# Nanobody edits against a Campylobacterales toxin-antitoxin repressor

The target is the cytotoxic translational repressor of a toxin-antitoxin stability system from Campylobacterales, possibly a single domain of it: MYSIETLEEVEDDLLLLPKEVLVEALAYFDKYKTNPFQYSQPLENKGGRDLRGCRKTYIANATYRIILQVEKGVAKIVSIICVGERNNMDAYNTAHARLNLQK

The starting binder is a 124-residue nanobody (VHH): QVQLQESGGGLVQAGGSLRLSCAASGRSVSDYAMGWFRQAPGKEREFVAAIYLRSGRSYDADSVKGRFAISRDNAKNTVYLQMNSLKPEDTAVYYCAATDFPVIPYPDIGYIYWGQGTQVTVSS

Folding the sequences together gives this model.
Amino acid sequence: MYSIETLEEVEDDLLLLPKEVLVEALAYFDKYKTNPFQYSQPLENKGGRDLRGCRKTYIANATYRIILQVEKGVAKIVSIICVGERNNMDAYNTAHARLNLQK
Amino acid sequence: QVQLQESGGGLVQAGGSLRLSCAASGRSVSDYAMGWFRQAPGKEREFVAAIYLRSGRSYDADSVKGRFAISRDNAKNTVYLQMNSLKPEDTAVYYCAATDFPVIPYPDIGYIYWGQGTQVTVSS
């Protein structure tokens, strides 16, 4: 099974979610424990940003999304990078900024 | 498995103070939030206060704002609830709870570890 971690910034992301969206996001966090690849799609790389290893899941009728990263190697770790509205969140810029701060 | 043990409850006169403690033990002490809930006889369990263990940010229910303060000691895996200016309507069983995810805005979701409760009785 995979262990699930969240970036500290996700505290604020989850505070902003409507209750029903939060419930669905938590259900996907649980699904990632068994198979993150089955419940997510690769995030497309654009604009020269290196987001390899990042994946997305659409929730709430594709109006919100979860961005996650699956650790390479033998460790089975999923990192939740951000959660937010699809139309109000530039997933590529948000994920890139948060991952650069982890350097 | 996480075990939560509350302490510090008791009988106190209105206007008095109590400090509740909740010690967490077990493998999964990296829970993202811990909180306090209370339940009076014949009433639904209600949220009192919660704290993010990484950031230290805390949230209080409106009914206790300015009177109760939640705090943490990560070295001891313990959270505290300082209760001041106690009123008879604060009488309840107080429960400590913990979650695996940072889910404070809807405290009735995601709290999966619970203590046995400690009685607080406020006499007039």

Numbering is sequential along each chain rather than by an antibody scheme. Target residues named here run up to 33, and binder residues from 52 upward.

The site is mostly helical, with charged residues around a hydrophobic patch. From the binder's CDR2, Y52 lies against target E11, R57 pairs with D12 and Y59 rests on L15. From CDR3, F101, P102, P105, Y106 and I109 together cover target E11, L14, L15, K19, L22, V23, L26 and F29, while D108 forms a salt bridge with K19.

All structures and outcomes are computed, and no experiment supports them. Each variant is compared with the working design, the best one so far.

## P105→V

P105→V in CDR3 is a predicted gain. Proline sits against target L15, and valine only grazes it, but binder V103 picks up a contact with L22. Removing the proline ring may let the loop settle better on the hydrophobic patch. V105 enters the working design.

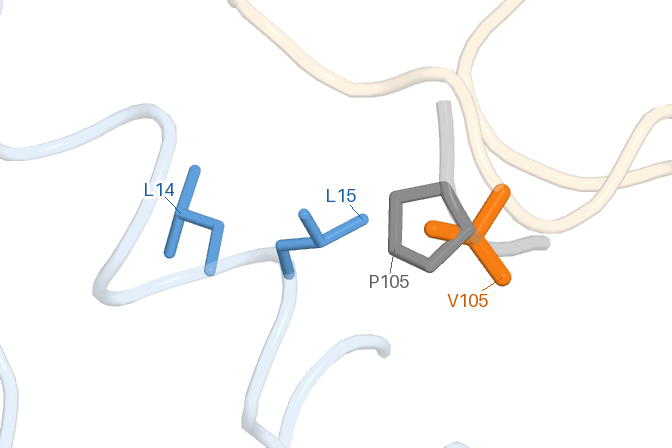
P105→V near target L14 and L15, with the old side chain gray, the new one orange and target residues blue. Only one of the repeated predictions is pictured each time, with dashes for its possible hydrogen bonds; the text counts only contacts that most of the models share.

## R54→T/P102→S

R54→T/P102→S scores far below the working design. R54 in CDR2 hydrogen-bonds to target T6 and the backbone of T6 and L7, and lies along E8, while P102 in CDR3 nestles against T6, E11 and L14. The variant has no reliable docked model. Threonine lacks arginine's reach and serine lacks proline's nonpolar ring, so either could be responsible, and both are dropped.

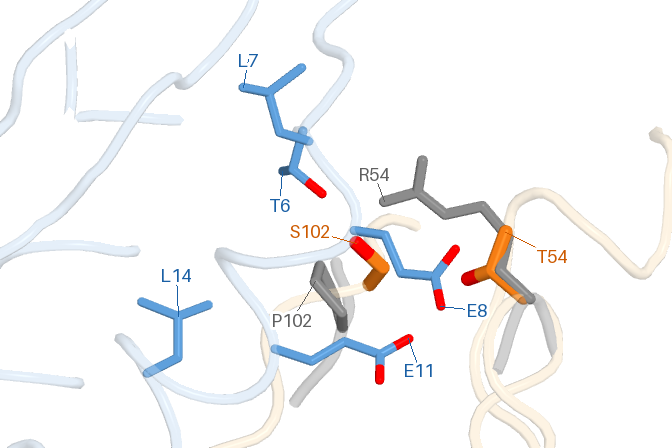
R54→T/P102→S laid onto the earlier pose, with target T6, L7, E8, E11 and L14.

## Y52→H

Y52→H in CDR2 is expected to hurt badly. Tyrosine leans on target E11, and with histidine the model finds no dependable placement for the binder. The smaller, more polar ring may cover E11 less well in this background. Y52 stays.

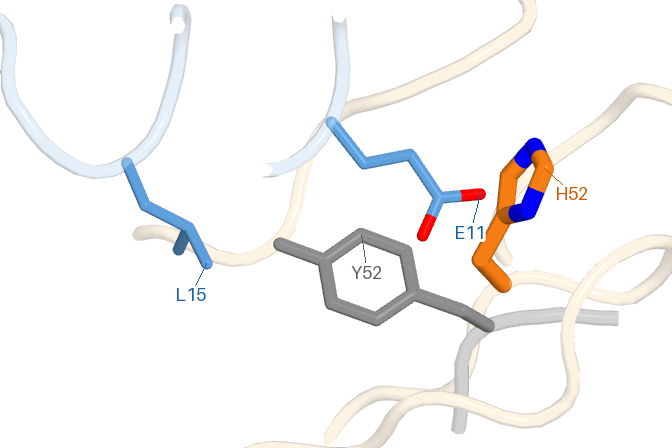
Y52→H with target E11 and L15.

## S55→K/P102→R

With S55→K/P102→R, predicted binding is sharply reduced. The edits remove the hydrogen bond from CDR2's S55 to target E11 and the proline that sits against T6, E11 and L14, and no trustworthy pose remains. Positive charge looks suited to this acidic stretch, but long side chains may not fit where compact ones sit. Their effects cannot be separated, and neither is kept.

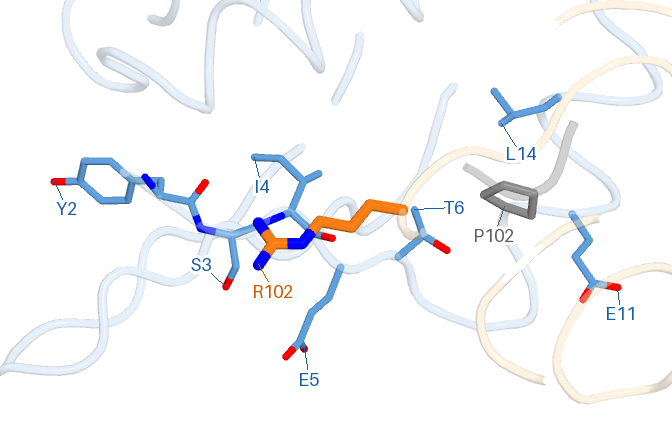
P102→R laid onto the earlier pose, with target Y2, S3, I4, E5, T6, E11 and L14.

## F101→S

F101→S in CDR3 is a large predicted loss. The phenyl ring covers target I4, L26 and F29, whereas the serine variant cannot be placed with confidence. A short polar side chain probably leaves that hydrophobic surface bare. The edit is discarded.

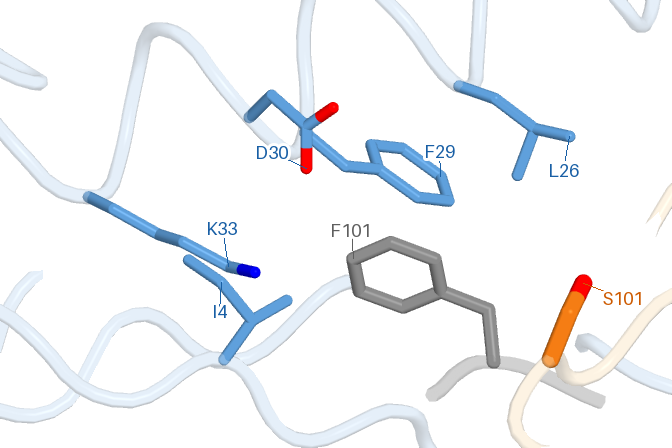
F101→S with target I4, L26, F29, D30 and K33.

## F101→K

F101→K is predicted to stabilize the complex. Lysine gives up the ring's contacts with target I4, L26 and F29 and just brushes D30. Its neighbors adjust: binder P102 trades T6 and E11 for L26 and F29, V103 leaves L26, and I104 meets L15. The hydrophobic patch thus stays covered, while a long, positive side chain plausibly suits its acidic edge. K101 joins V105 in the working design.

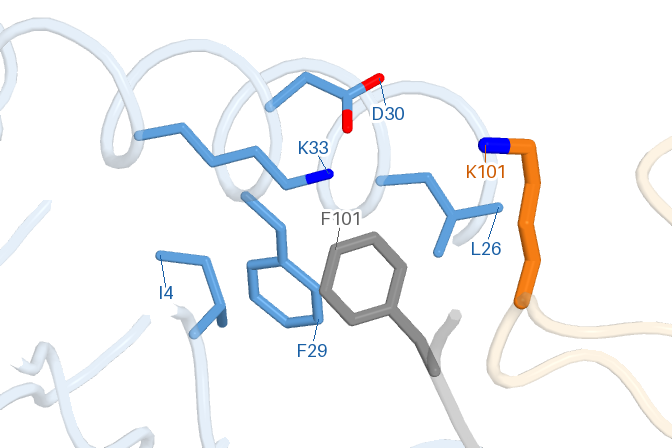
F101→K with target I4, L26, F29, D30 and K33.

## Y52→H

Y52→H, now alongside K101, is predicted to destabilize the complex strongly. Histidine keeps only a faint touch of tyrosine's contact with target E11, and binder R54 loses its hydrogen bonds to T6 and its contact with E8. Binder Y59 gains a hydrogen bond to E11, K101 a salt bridge with D30 and V105 closer contact with L15, but these apparently do not compensate. The working design is unchanged.

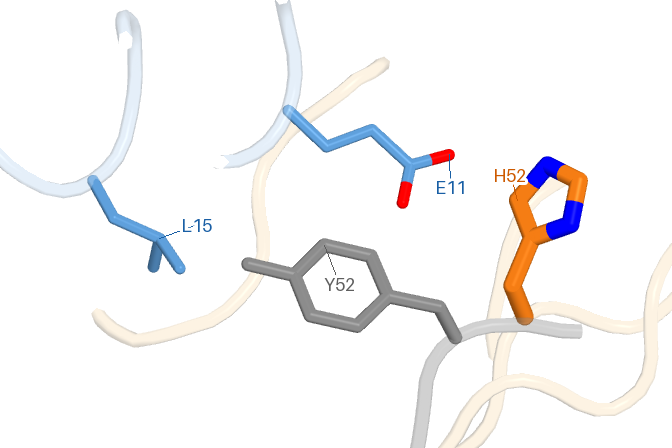
Y52→H beside target E11 and L15.

## K101→N

K101→N scores well below the working design, a large drop. Lysine's light touch on target D30 gives way to a complex with no reliable pose. Serine fares similarly while phenylalanine and lysine both dock, which suggests that the position needs length or nonpolar bulk. K101 is retained.

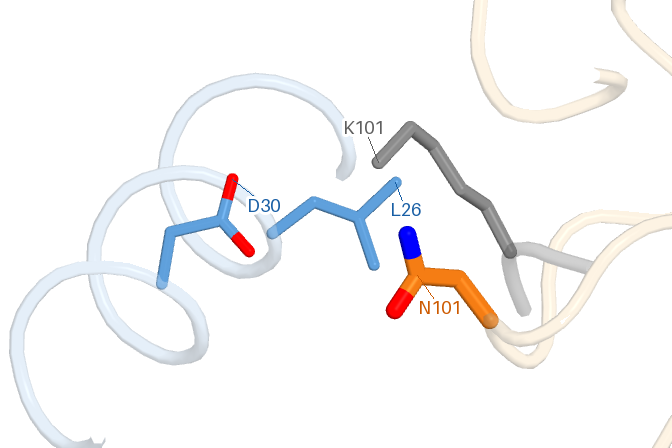
K101→N with target L26 and D30.

## I109→R

I109→R in CDR3 is expected to hurt severely. Isoleucine fits against target K19, L22 and V23, whereas arginine ends up on L15, with the binder docked differently. A positive charge is likely a poor match for a nonpolar spot beside a lysine. I109 stays.

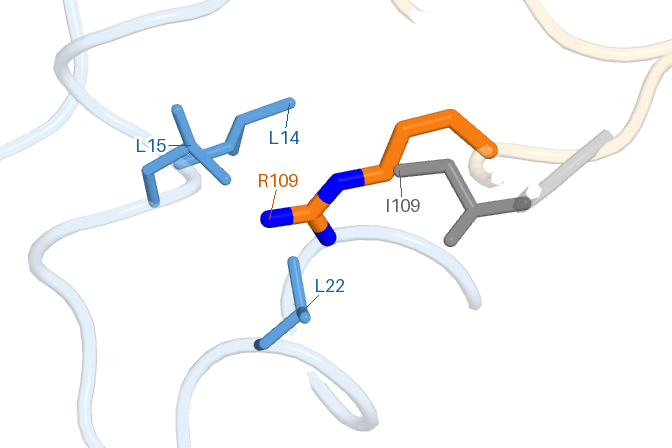
I109→R with the old binder laid onto the new pose, showing target L14, L15 and L22.

## S55→L

Predicted binding is reduced by S55→L. Serine's hydrogen bond to target E11 is replaced by leucine resting on E8, and binder R54 loses its own E8 contact and a hydrogen bond to T6. The bulkier side chain may crowd its neighbor while offering the glutamates no polar partner. The edit is dropped.

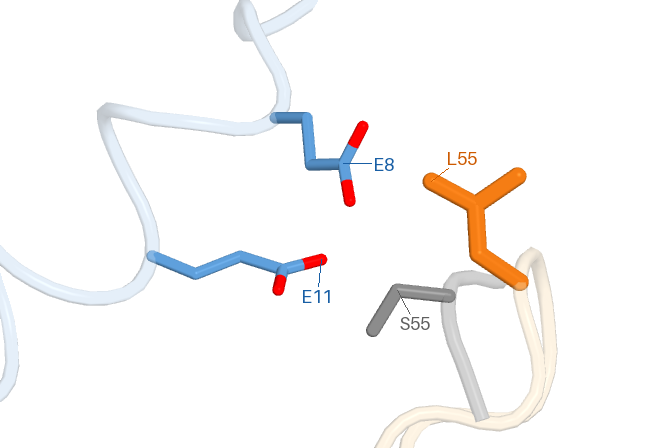
S55→L with target E8 and E11.

## Y52→H/R57→G

Y52→H/R57→G gives a large predicted loss. Histidine still lies against target E11, but glycine cannot replace arginine's salt bridges with E11 and D12. Binder R54 also loses a hydrogen bond to T6, P102 leaves L26 and I104 leaves L15. Y52→H alone already does very poorly on this design, so the lost charge cannot take all the blame. Neither edit is kept.

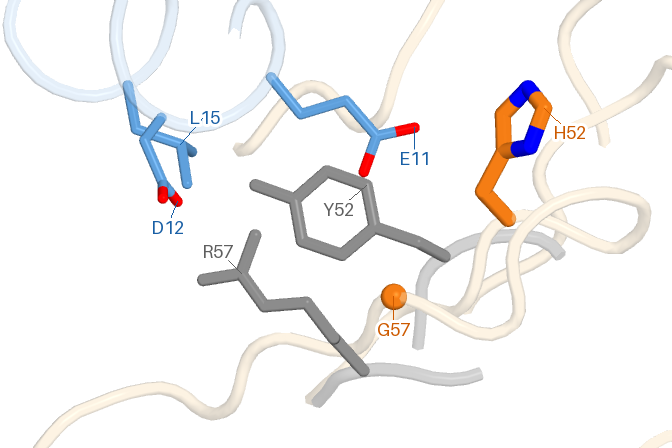
Y52→H/R57→G with target E11, D12 and L15.

## I104→F

I104→F in CDR3 is predicted to destabilize the complex considerably. Isoleucine touches target L15, while the ring reaches L22 and L26 instead. Binder R57 gains a hydrogen bond to the E8 backbone, and R54 loses contact with E8. The new contacts look reasonable and do not explain so large a drop, though the ring may strain the loop. I104 remains.

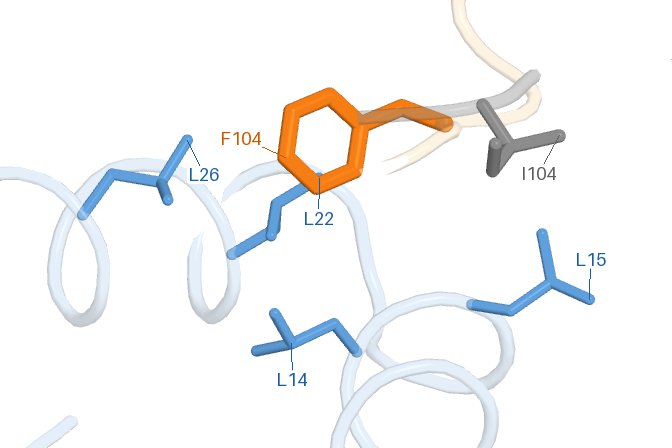
I104→F with target L14, L15, L22 and L26.

## Y52→H/Y111→D

Y52→H/Y111→D scores above the working design. Histidine keeps the contact with target E11, and CDR3 position 111 has no lasting target contact as either residue. Binder R57 gives up its salt bridge with E11 but lies along E8 and hydrogen-bonds to its backbone. R54 loses E8 and a hydrogen bond to T6, and K101 pairs with D30.

Since Y52→H alone is a large predicted loss on the same design, Y111→D makes the difference when H52 is present. The contacts do not show how, though an effect on loop shape or overall charge is possible. Y111→D is untested by itself, and both edits are carried forward.

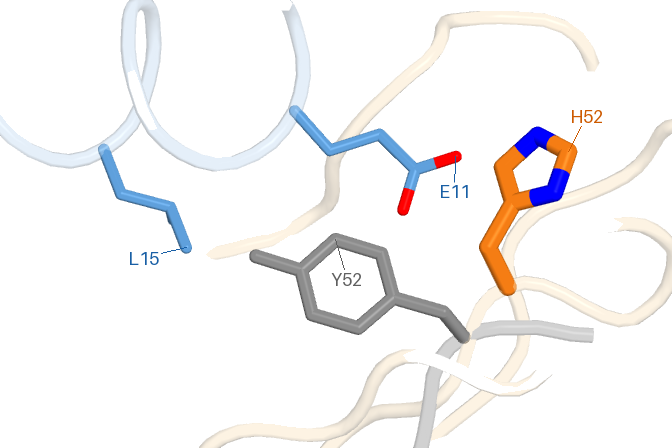
Y52→H shown with target E11 and L15.

## R57→G

R57→G is expected to hurt. Arginine spans target E8 and E11, hydrogen-bonds to the E8 backbone and forms a salt bridge with D12, while glycine makes no lasting contact. Binder H52 gains a hydrogen bond to D12 and a contact with L15, and the L53 backbone bonds to E11. These seem only a partial substitute for a positive charge on an acidic helix, and R57 stays.

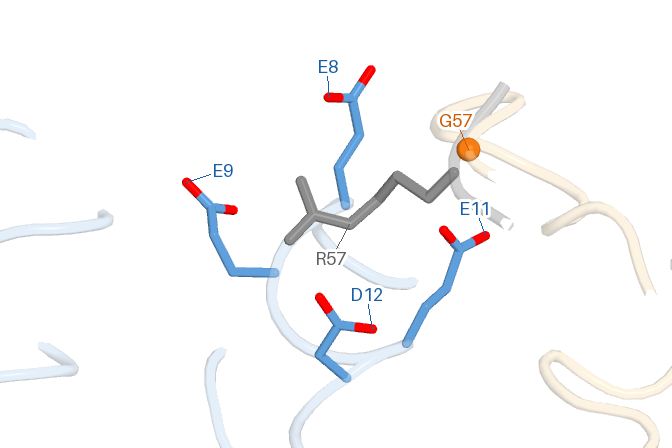
R57→G with target E8, E9, E11 and D12.

## Y59→F/D108→S

Predicted binding falls steeply with Y59→F/D108→S. Y59 in CDR2 rests on target L15 and D108 in CDR3 pairs with K19, but the variant yields no credible pose. Phenylalanine preserves the ring, which makes the lost charge the likelier cause, although neither edit is tested alone. Both are discarded.

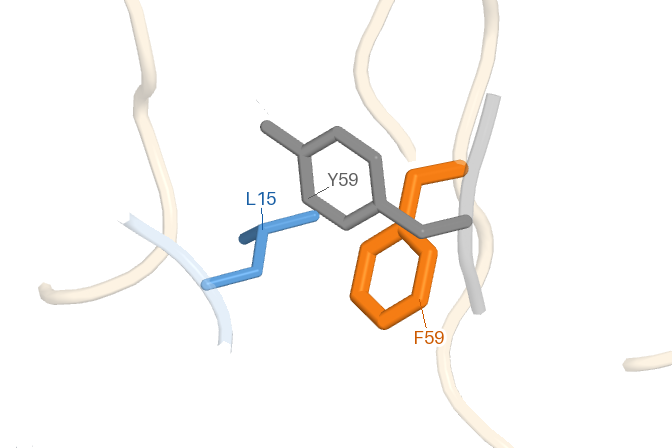
Y59→F with target L15.

## V105→L

V105→L is a predicted loss. Valine now sits against target L15, leucine hardly touches it, and binder R57 loses its hydrogen bond to the E8 backbone. Valine outscores both proline and leucine here, perhaps because a compact, beta-branched residue best supports the loop. V105 is retained.

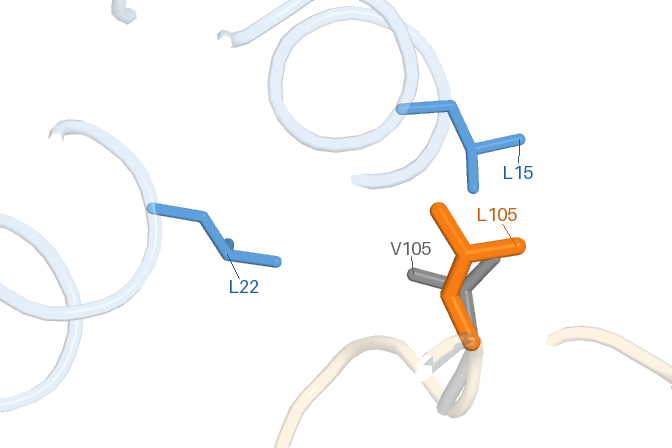
V105→L with target L15 and L22.

## Y106→R

Y106→R in CDR3 scores far below the working design. Tyrosine lies across target K19 and L22, and with arginine the binder has no dependable pose. The edit probably sacrifices aromatic packing while putting like charges together. Y106 stays.

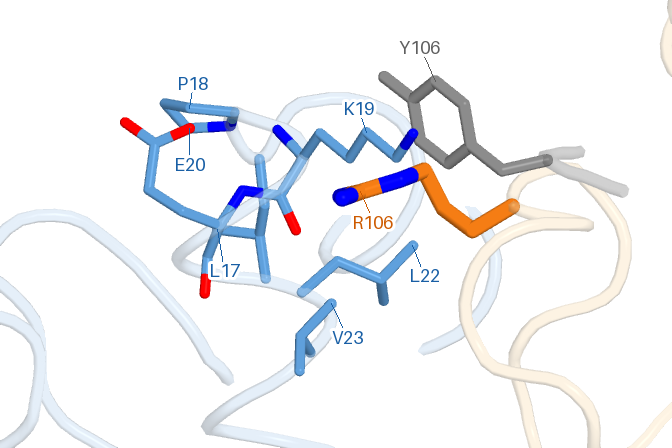
Y106→R laid onto the earlier pose, with target L17, P18, K19, E20, L22 and V23.

## The final design

The best design carries Y52→H/F101→K/P105→V/Y111→D. It scores far above the start, and its interface is modelled with confidence.

Final sequence: QVQLQESGGGLVQAGGSLRLSCAASGRSVSDYAMGWFRQAPGKEREFVAAIHLRSGRSYDADSVKGRFAISRDNAKNTVYLQMNSLKPEDTAVYYCAATDKPVIVYPDIGDIYWGQGTQVTVSS

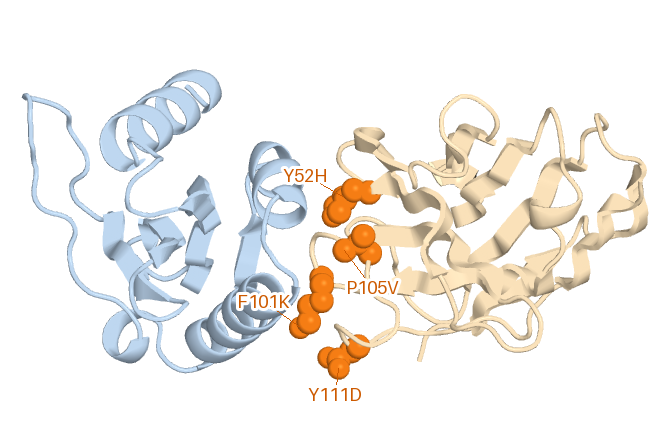
The final complex, with the target pale blue, the binder pale orange and the side chains that differ from the start as orange spheres.

## What this target wants from a binder

On the acidic helix bearing target E8, E11 and D12, the predictions favor arginine at binder position 57 and a small hydrogen-bonding residue at 55. A ring at 52 covers E11, but histidine is favored there only together with D111.

Over target L14, L15 and F29, the favored design places compact nonpolar residues, P102, V103 and V105, with Y59 also on L15. Position 101 does best with lysine, which in the final model lies along L26 and pairs with D30, despite the nearby positive charge of target K33. Around target K19, L22 and V23, the predictions favor aromatic Y106 and aliphatic I109, with acidic D108 as the lysine's partner.

The changes to avoid are arginine at 106 or 109, short polar residues at 101, glycine at 57, and extra bulk at 55, 104 or 105. Replacing P102 or D108 also looks risky, though that evidence comes only from paired edits.